Mutating a minibinder against ribonuclease VapC

The target is ribonuclease VapC from Betaproteobacteria.

Target sequence: MTAPASIAQSPLYLLDTNIVSHMMKDGLGRAAQRGYELAQTHPQARIVTSIIVQCELLLGLRKYPSARMQQAYAAQMARLLVLPFDTAAAEAYARLRATLERQGTPMGANDLLIAAQALAIGATVVSADAAFARVPGLQVSNWLA

Starting binder sequence: SREEAEKLAEEVVKLYEEAKRTGDYEKFQEKVEELFKKVEGLAKQFILFYIDSIALNPDSGITPEDVRKAVLSAF

The predicted pose of the binder on its target:
């Protein structure tokens, strides 16, 4: 498929759990500020998150119930597109895991799924977790730095 | 445009001041969403995240000037 480059060039950012949770806790904090900066420099960029991130957020809400955090979660999910883990992500997962095994560089199970998903769609992972830097070909941005 | 961003910021501040007087932050969220109906992209998304944060914590000490700066910073 040879889609025009302009269609494929809108930057895509996939927000990891630590970024979404930081914005839930502090909508005026560092992660939100970095989002404002992105809006100014790349106004056509898109932000999404992962079904894996949603899993982690829901787990946190079950472990540490809070009406305020439940409301913050609902507000965030209403405005973020949550991407399913599809076949393209599964193919990227297999390639990535094989590479990391050859390198001897373990990665957490959920982080691996998220990284694979980002690779499959050409997204930059937005995360404070340094583990993503080990992923070949993945662009990473830390909005908490 | 910058002029449009400044007009949007003024409108959001006006709506915020109304919300502070009435205590009705749900109405504030609704009115800002309508105001930004024609706005696209990350500016809209992050401004709406910000407005939701205010509504969830209205006693946070956010001033009308803070709101104005936040709206302008997205453009």
């Amino acid at each position: 498929m040879t889609a025009p480059a302009s269609i494929a060039q809108s930057p895509l950012y996939l927000l990891d759990t630590n970024i979404v949770s930081h914005m839930m806790k502090d909508g005026l904090g560092r992660a939100a500020q970095r989002g404002y900066e992105l809006a100014q420099t790349h106004p056509q960029a898109r932000i999404v998150t992962s079904i894996i991130v949603q899993c982690e957020l829901l787990l946190g809400l079950r472990k540490y119930p809070s009406a305020r955090m439940q409301q913050a979660y609902a507000a965030q999910m209403a405005r973020l597109l949550v991407l399913p883990f599809d076949t393209a992500a599964a193919e990227a997962y297999a390639r990535l895991r094989a590479t990391l095994e050859r390198q001897g560089t373990p990665m957490g199970a959920n982080d691996l799924l998220i990284a694979a998903q980002a690779l499959a769609i050409g997204a930059t992972v937005v995360s404070a977790d340094a583990a993503f830097a080990r992923v070949p070909g993945l662009q990473v941005s830390n909005w908490l730095a | 445009s910058r002029e449009e961003a400044e007009k949007l910021a003024e409108e959001v501040v006006k709506l915020y001041e109304e919300a502070k007087r009435t205590g009705d932050y749900e109405k504030f969220q609704e009115k800002v969403e309508e105001l930004f109906k024609k706005v696209e992209g990350l500016a809209k998304q992050f401004i709406l995240f910000y407005i939701d944060s205010i509504a969830l914590n209205p006693d946070s000490g956010i001033t009308p000037e803070d709101v104005r700066k936040a709206v302008l910073s997205a453009f």

All structures and binding effects described here are predicted by computation, and none has been measured.

1. Problem: Does K44H leave binding unchanged? Solution: No, predicted binding goes down, so the starting design remains the current lead. Neither lysine nor histidine holds a steady target contact from this site in binder helix 3. Nearby binder F46 loses its contact with target M23, which suggests an indirect effect.

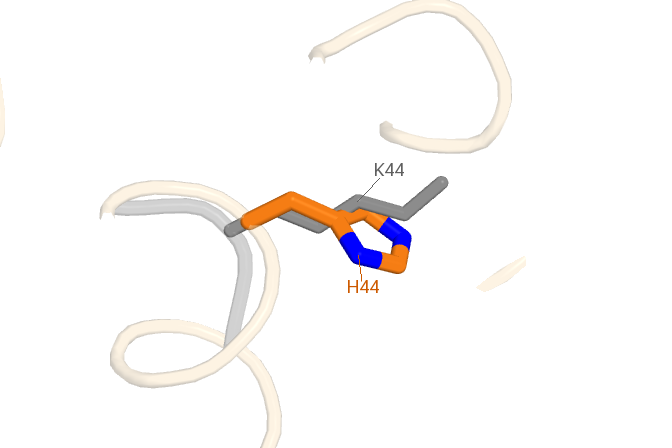
K44H, with the old side chain gray and the new one orange; target residues, blue in close-ups, are too distant to be drawn here. The close-ups each come from a single predicted structure, whose polar contacts are dashed; some don't hold up in repeat predictions, and the text doesn't count them.

2. Problem: Determine whether A70V retains, exceeds or falls short of the current lead's binding. Solution: It far exceeds it in the prediction and is carried forward. In binder helix 4, alanine only grazes target Y36, whereas valine rests against it. The two extra methyl groups probably fill space beside the aromatic ring.

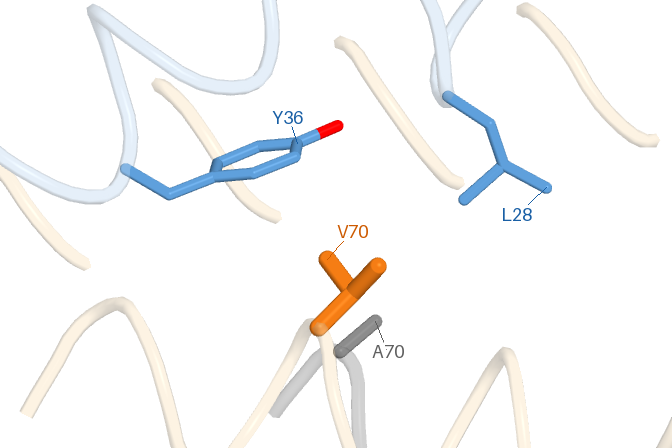
A70V with target L28 and Y36.

3. Problem: Should K44H be added now that the current lead carries A70V? Solution: No; it seems to undermine predicted binding severely. Position 44 again has no lasting target contact, yet binder Q45 and F49 lose target I47, and binder Y50 loses target G27. Histidine favors helices less than lysine does and may unsettle helix 3.

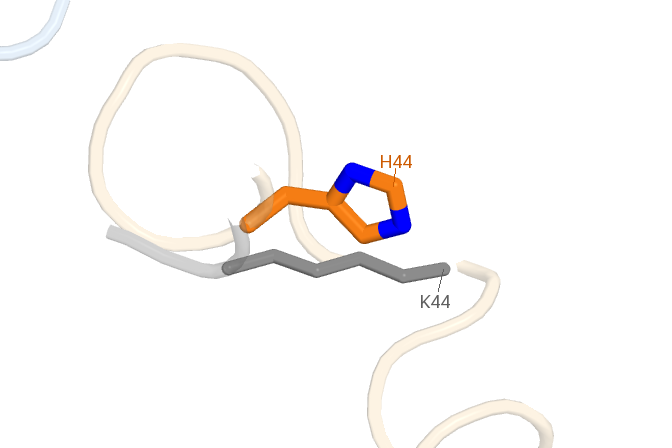
K44H, with no target residue near enough to draw.

4. Problem: Will S53G let the binder engage the target more strongly? Solution: No, it is predicted to bind much less strongly. Serine in binder helix 3 brushes target G27, and glycine keeps no steady contact. So small a loss hardly explains the result, but glycine's flexibility may destabilize the helix.

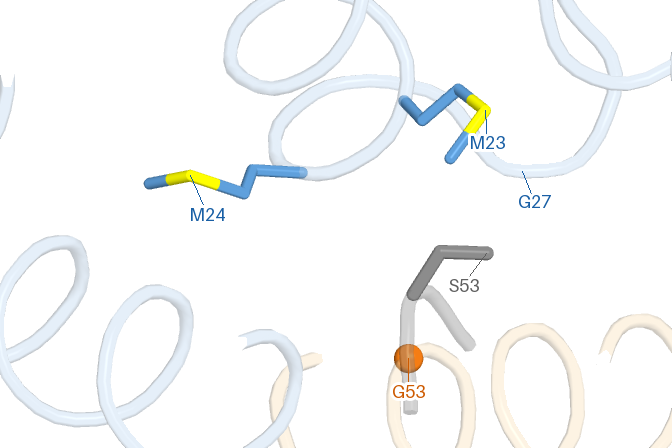
S53G with target M23, M24 and G27.

5. Problem: Should Q45P count as a downgrade, an upgrade or a lateral move? Solution: A large predicted downgrade. Glutamine in binder helix 3 lies against target I47 and hydrogen-bonds to the backbone of target R79. The proline variant cannot be placed reliably on the target. Proline cannot donate that bond and probably distorts the helix too.

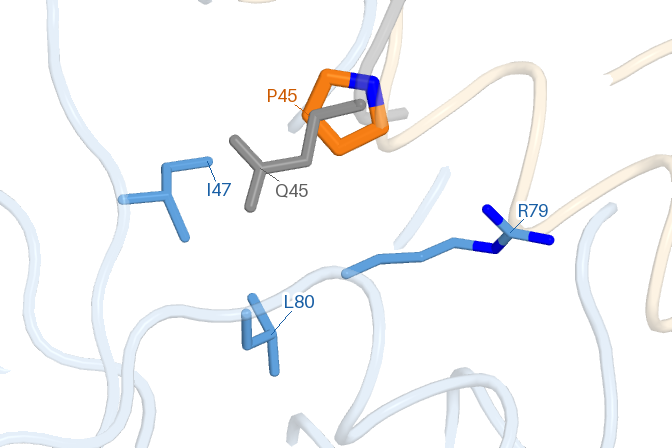
Q45P with target I47, R79 and L80.

6. Problem: Does L42T leave binding unchanged? Solution: No, computed binding drops sharply. Leucine in binder helix 3 nestles among target L38, A39, A45 and I47. Threonine keeps only the packing against A39, though it adds a hydrogen bond to the backbone of target A45, and binder Q45 gains one to the backbone of target I47. These bonds apparently cannot replace the lost nonpolar contact.

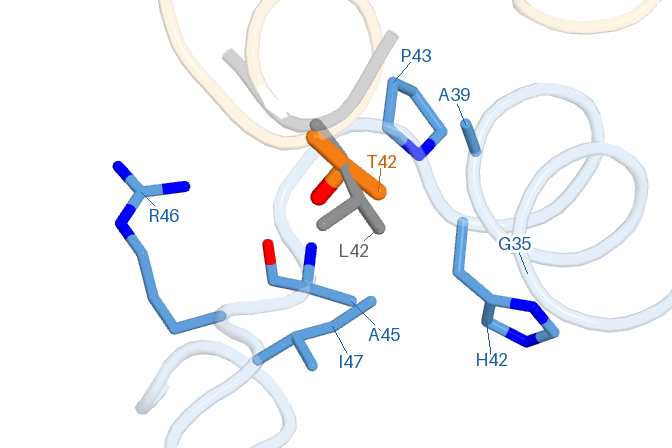
L42T with target residues including A39, A45 and I47.

7. Problem: Determine whether I62Q retains, exceeds or falls short of the current lead's binding. Solution: It is predicted to fall short. From this binder loop, glutamine makes fuller contact with target L28 than isoleucine does. However, binder Q45 and F49 part from target I47, and binder Y50 from target G27. The losses along helix 3 may outweigh the local gain.

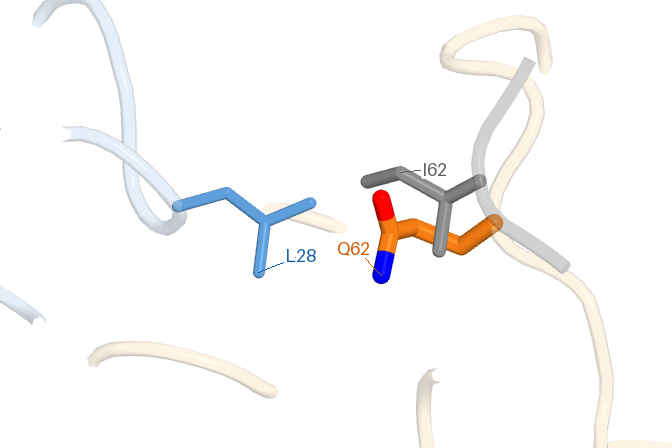
I62Q with target L28.

8. Problem: Should A74L go forward into affinity maturation? Solution: No; it seems to weaken modelled binding greatly. In binder helix 4, both residues only skim target Y36, A39 and Q40. Binder S53 gains contact with target G27, but binder Q45 and F49 lose target I47, and binder F46 loses target W143. The added bulk may shift the binder without improving the local fit.

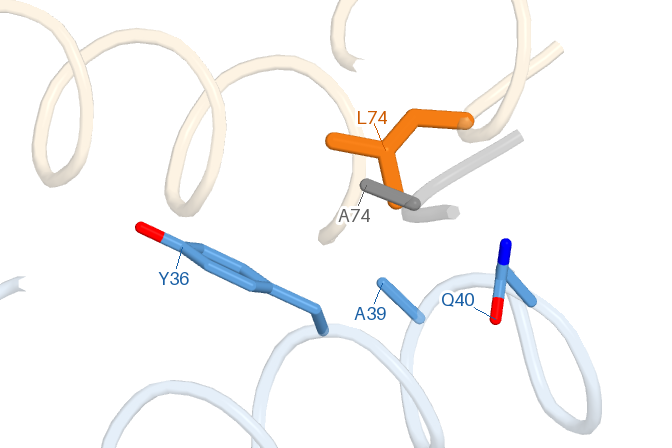
A74L with target Y36, A39 and Q40.

9. Problem: Will D52Y let the binder engage the target more strongly? Solution: No, far weaker binding is expected. Aspartate in binder helix 3 touches target A75 and forms a salt bridge with target R79. With tyrosine, no dependable bound arrangement emerges. A neutral ring cannot keep the charge pairing and may also be too large here.

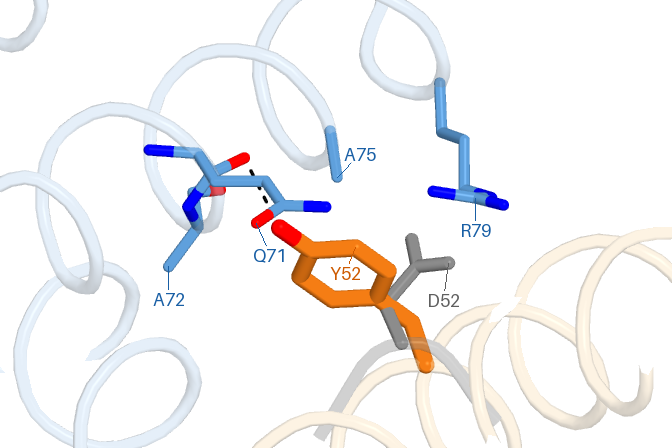
D52Y with target Q71, A72, A75 and R79.

10. Problem: We would like to know whether F46N is a downgrade, an upgrade or a lateral move. Solution: It is a steep predicted downgrade. Phenylalanine in binder helix 3 sits against target M23, G35, Y36, I47 and W143, while the asparagine variant's placement is uncertain. A small polar amide is probably a poor match for this largely nonpolar pocket.

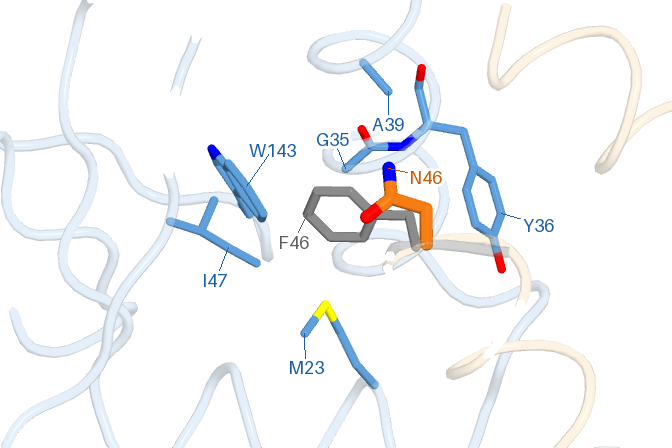
F46N laid onto the earlier design's pose, with target M23, G35, Y36, A39, I47 and W143.

11. Problem: Does A43W leave binding unchanged? Solution: No, predicted binding falls a long way. Like alanine, tryptophan at this site in binder helix 3 only grazes target A39. Binder S53 gains target G27 as binder Y50 loses it, and binder Q45 and F49 lose target I47. The large ring may disturb how the helix sits.

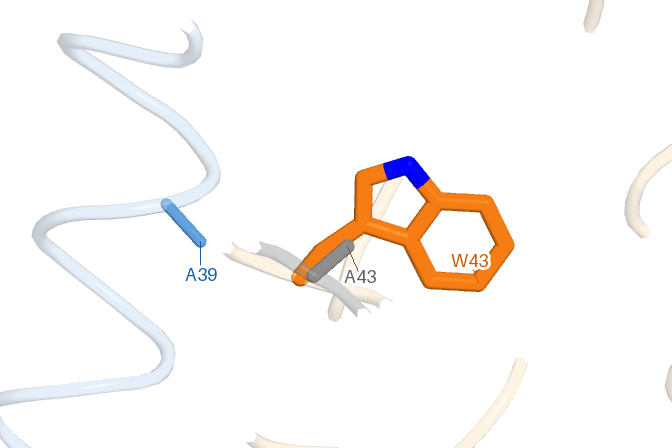
A43W with target A39.

12. Problem: Determine whether F46L retains, exceeds or falls short of the current lead's binding. Solution: It is computed to exceed it by far, and the current lead becomes F46L/A70V. Leucine keeps target G35, Y36 and I47 but gives up M23 and W143. Binder Q45 and F49 lose their packing against target I47, while F49 gains contact with target M24 and a backbone hydrogen bond to target Q76. A smaller side chain that is still nonpolar may let helix 3 settle more favorably.

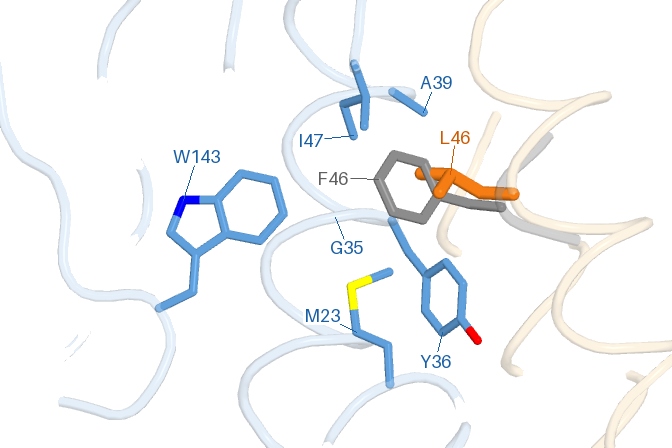
F46L with target M23, G35, Y36, A39, I47 and W143.

13. Problem: Should E33R be added to the current lead? Solution: No; it seems to damage predicted binding badly. Glutamate in binder helix 2 forms a salt bridge with target R79, and arginine instead puts two positive charges close together. Repulsion is the likely cause. Among other shifts, binder L46 loses target I47, and binder Y50 and I62 lose target L28.

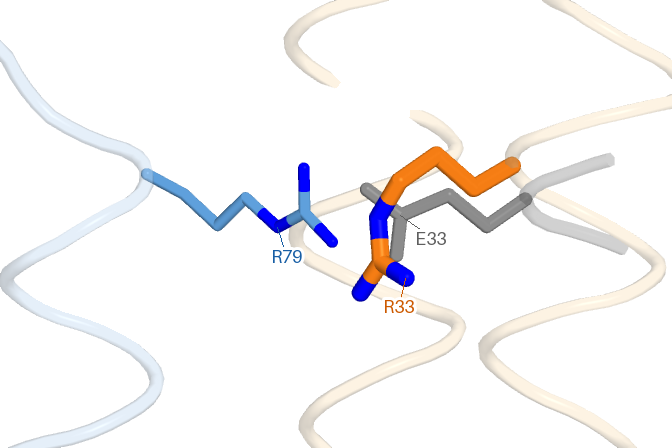
E33R with target R79.

14. Problem: Will F49M let the binder engage the target more strongly? Solution: No, less strongly in the prediction. Phenylalanine in binder helix 3 contacts target M23, M24, Q76, R79 and L80. Methionine keeps R79 and L80 and reaches target I47, but loses the rest, including the backbone hydrogen bond to Q76. A flexible nonpolar chain seems only a partial substitute for the broad ring.

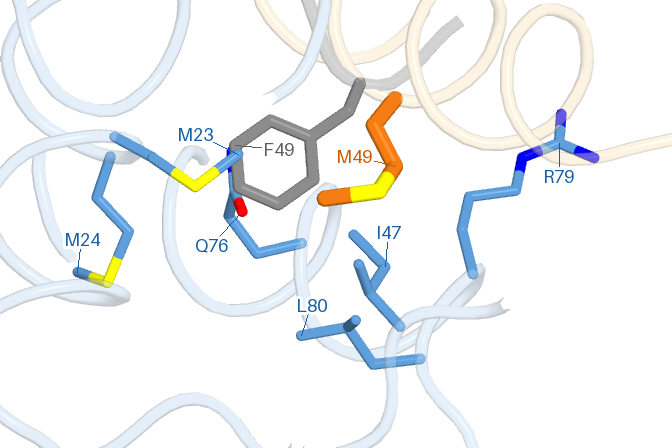
F49M with target M23, M24, I47, Q76, R79 and L80.

15. Problem: Should L46Y count as a downgrade, an upgrade or a lateral move? Solution: A major predicted downgrade. Binder L46 fits against target G35, Y36 and I47, whereas the tyrosine variant yields no trustworthy complex. Since phenylalanine can occupy this pocket, the likely trouble is tyrosine's hydroxyl, which adds length and needs a polar partner.

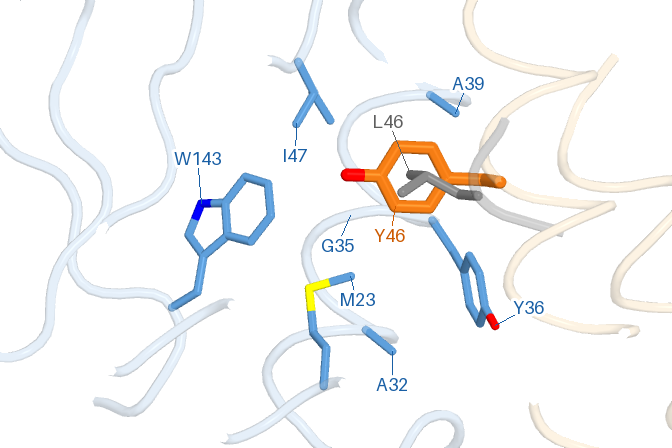
L46Y with target residues including G35, Y36, I47 and W143.

16. Problem: Does F49N leave binding unchanged? Solution: No, modelled binding goes down steeply. Asparagine hydrogen-bonds to target Q76 but loses all the ring's packing, including that against target M23, M24 and L80. Binder D52 also loses target A75. Together with the milder loss for methionine, this suggests that binder position 49 needs a large nonpolar surface.

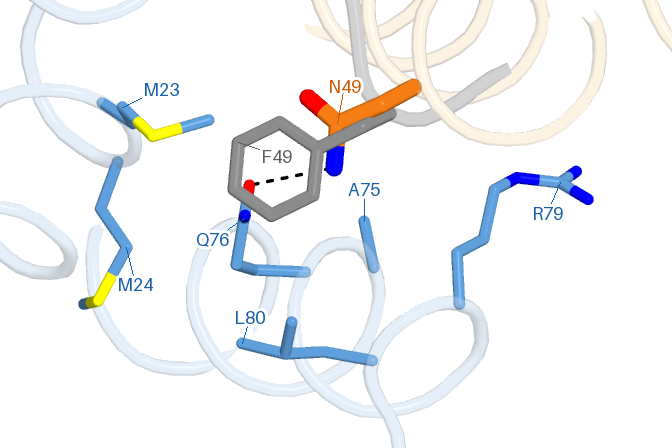
F49N with target M23, M24, A75, Q76, R79 and L80.

17. Problem: Determine whether L56M retains, exceeds or falls short of the current lead's binding. Solution: It is predicted to fall far short. Leucine at the end of binder helix 3 meets target Q71 and A72, and methionine keeps only Q71. Backbone hydrogen bonds between binder F49 and target Q76, and between binder A74 and target Q40, also disappear. Leucine's branched shape may seat the helix better.

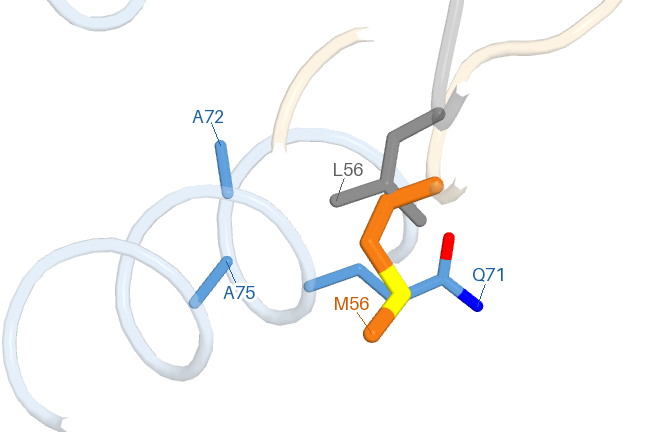
L56M with target Q71, A72 and A75.

18. Problem: Should N57Q go forward into affinity maturation? Solution: It is optional, as predicted binding seems about the same, and the current lead keeps N57. In this binder loop, asparagine brushes target R68, while glutamine brushes target M24 and K25. Neither amide appears to contribute much.

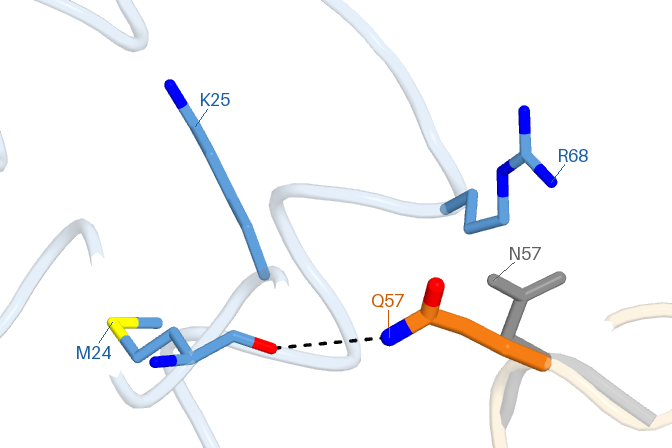
N57Q with target M24, K25 and R68.

The best design overall is F46L/A70V. It is predicted to bind far better than the start, with a confidently modelled interface.

Final binder sequence: SREEAEKLAEEVVKLYEEAKRTGDYEKFQEKVEELFKKVEGLAKQLILFYIDSIALNPDSGITPEDVRKVVLSAF

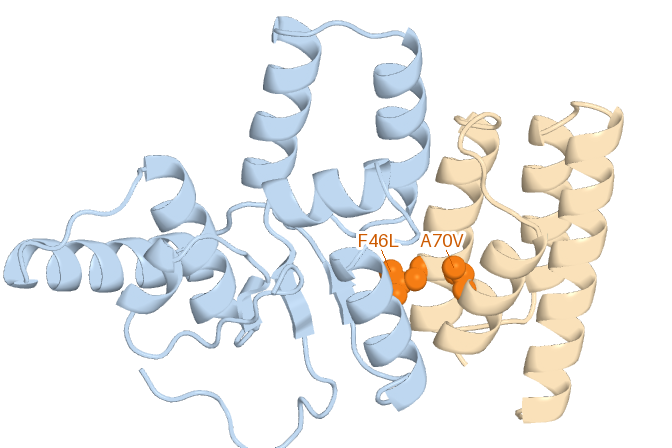
The final complex, with the target pale blue, the binder pale orange and the F46L/A70V side chains as orange spheres.

The predictions favor a binder whose helix 3 carries the interface with well-fitted nonpolar side chains. They prefer leucine at 42 against target L38, A39, A45 and I47, and leucine at 46 against target G35, Y36 and I47. Phenylalanine suits position 49 beside target M23, M24 and L80, and leucine suits 56 beside target Q71 and A72. In helix 4, valine at 70 is favored against target Y36, while binder Y50 and I62 cover target L28.

Around target R79, the predictions favor acidic side chains at binder 33 and 52, with glutamine at 45 to hydrogen-bond to the target backbone. They disfavor polar replacements at binder 42, 46, 49 and 62, positive charge at 33, and bulky residues at 43 and 74. They also weigh against proline at 45, glycine at 53 and histidine at 44, even though position 44 has no steady contact with the target.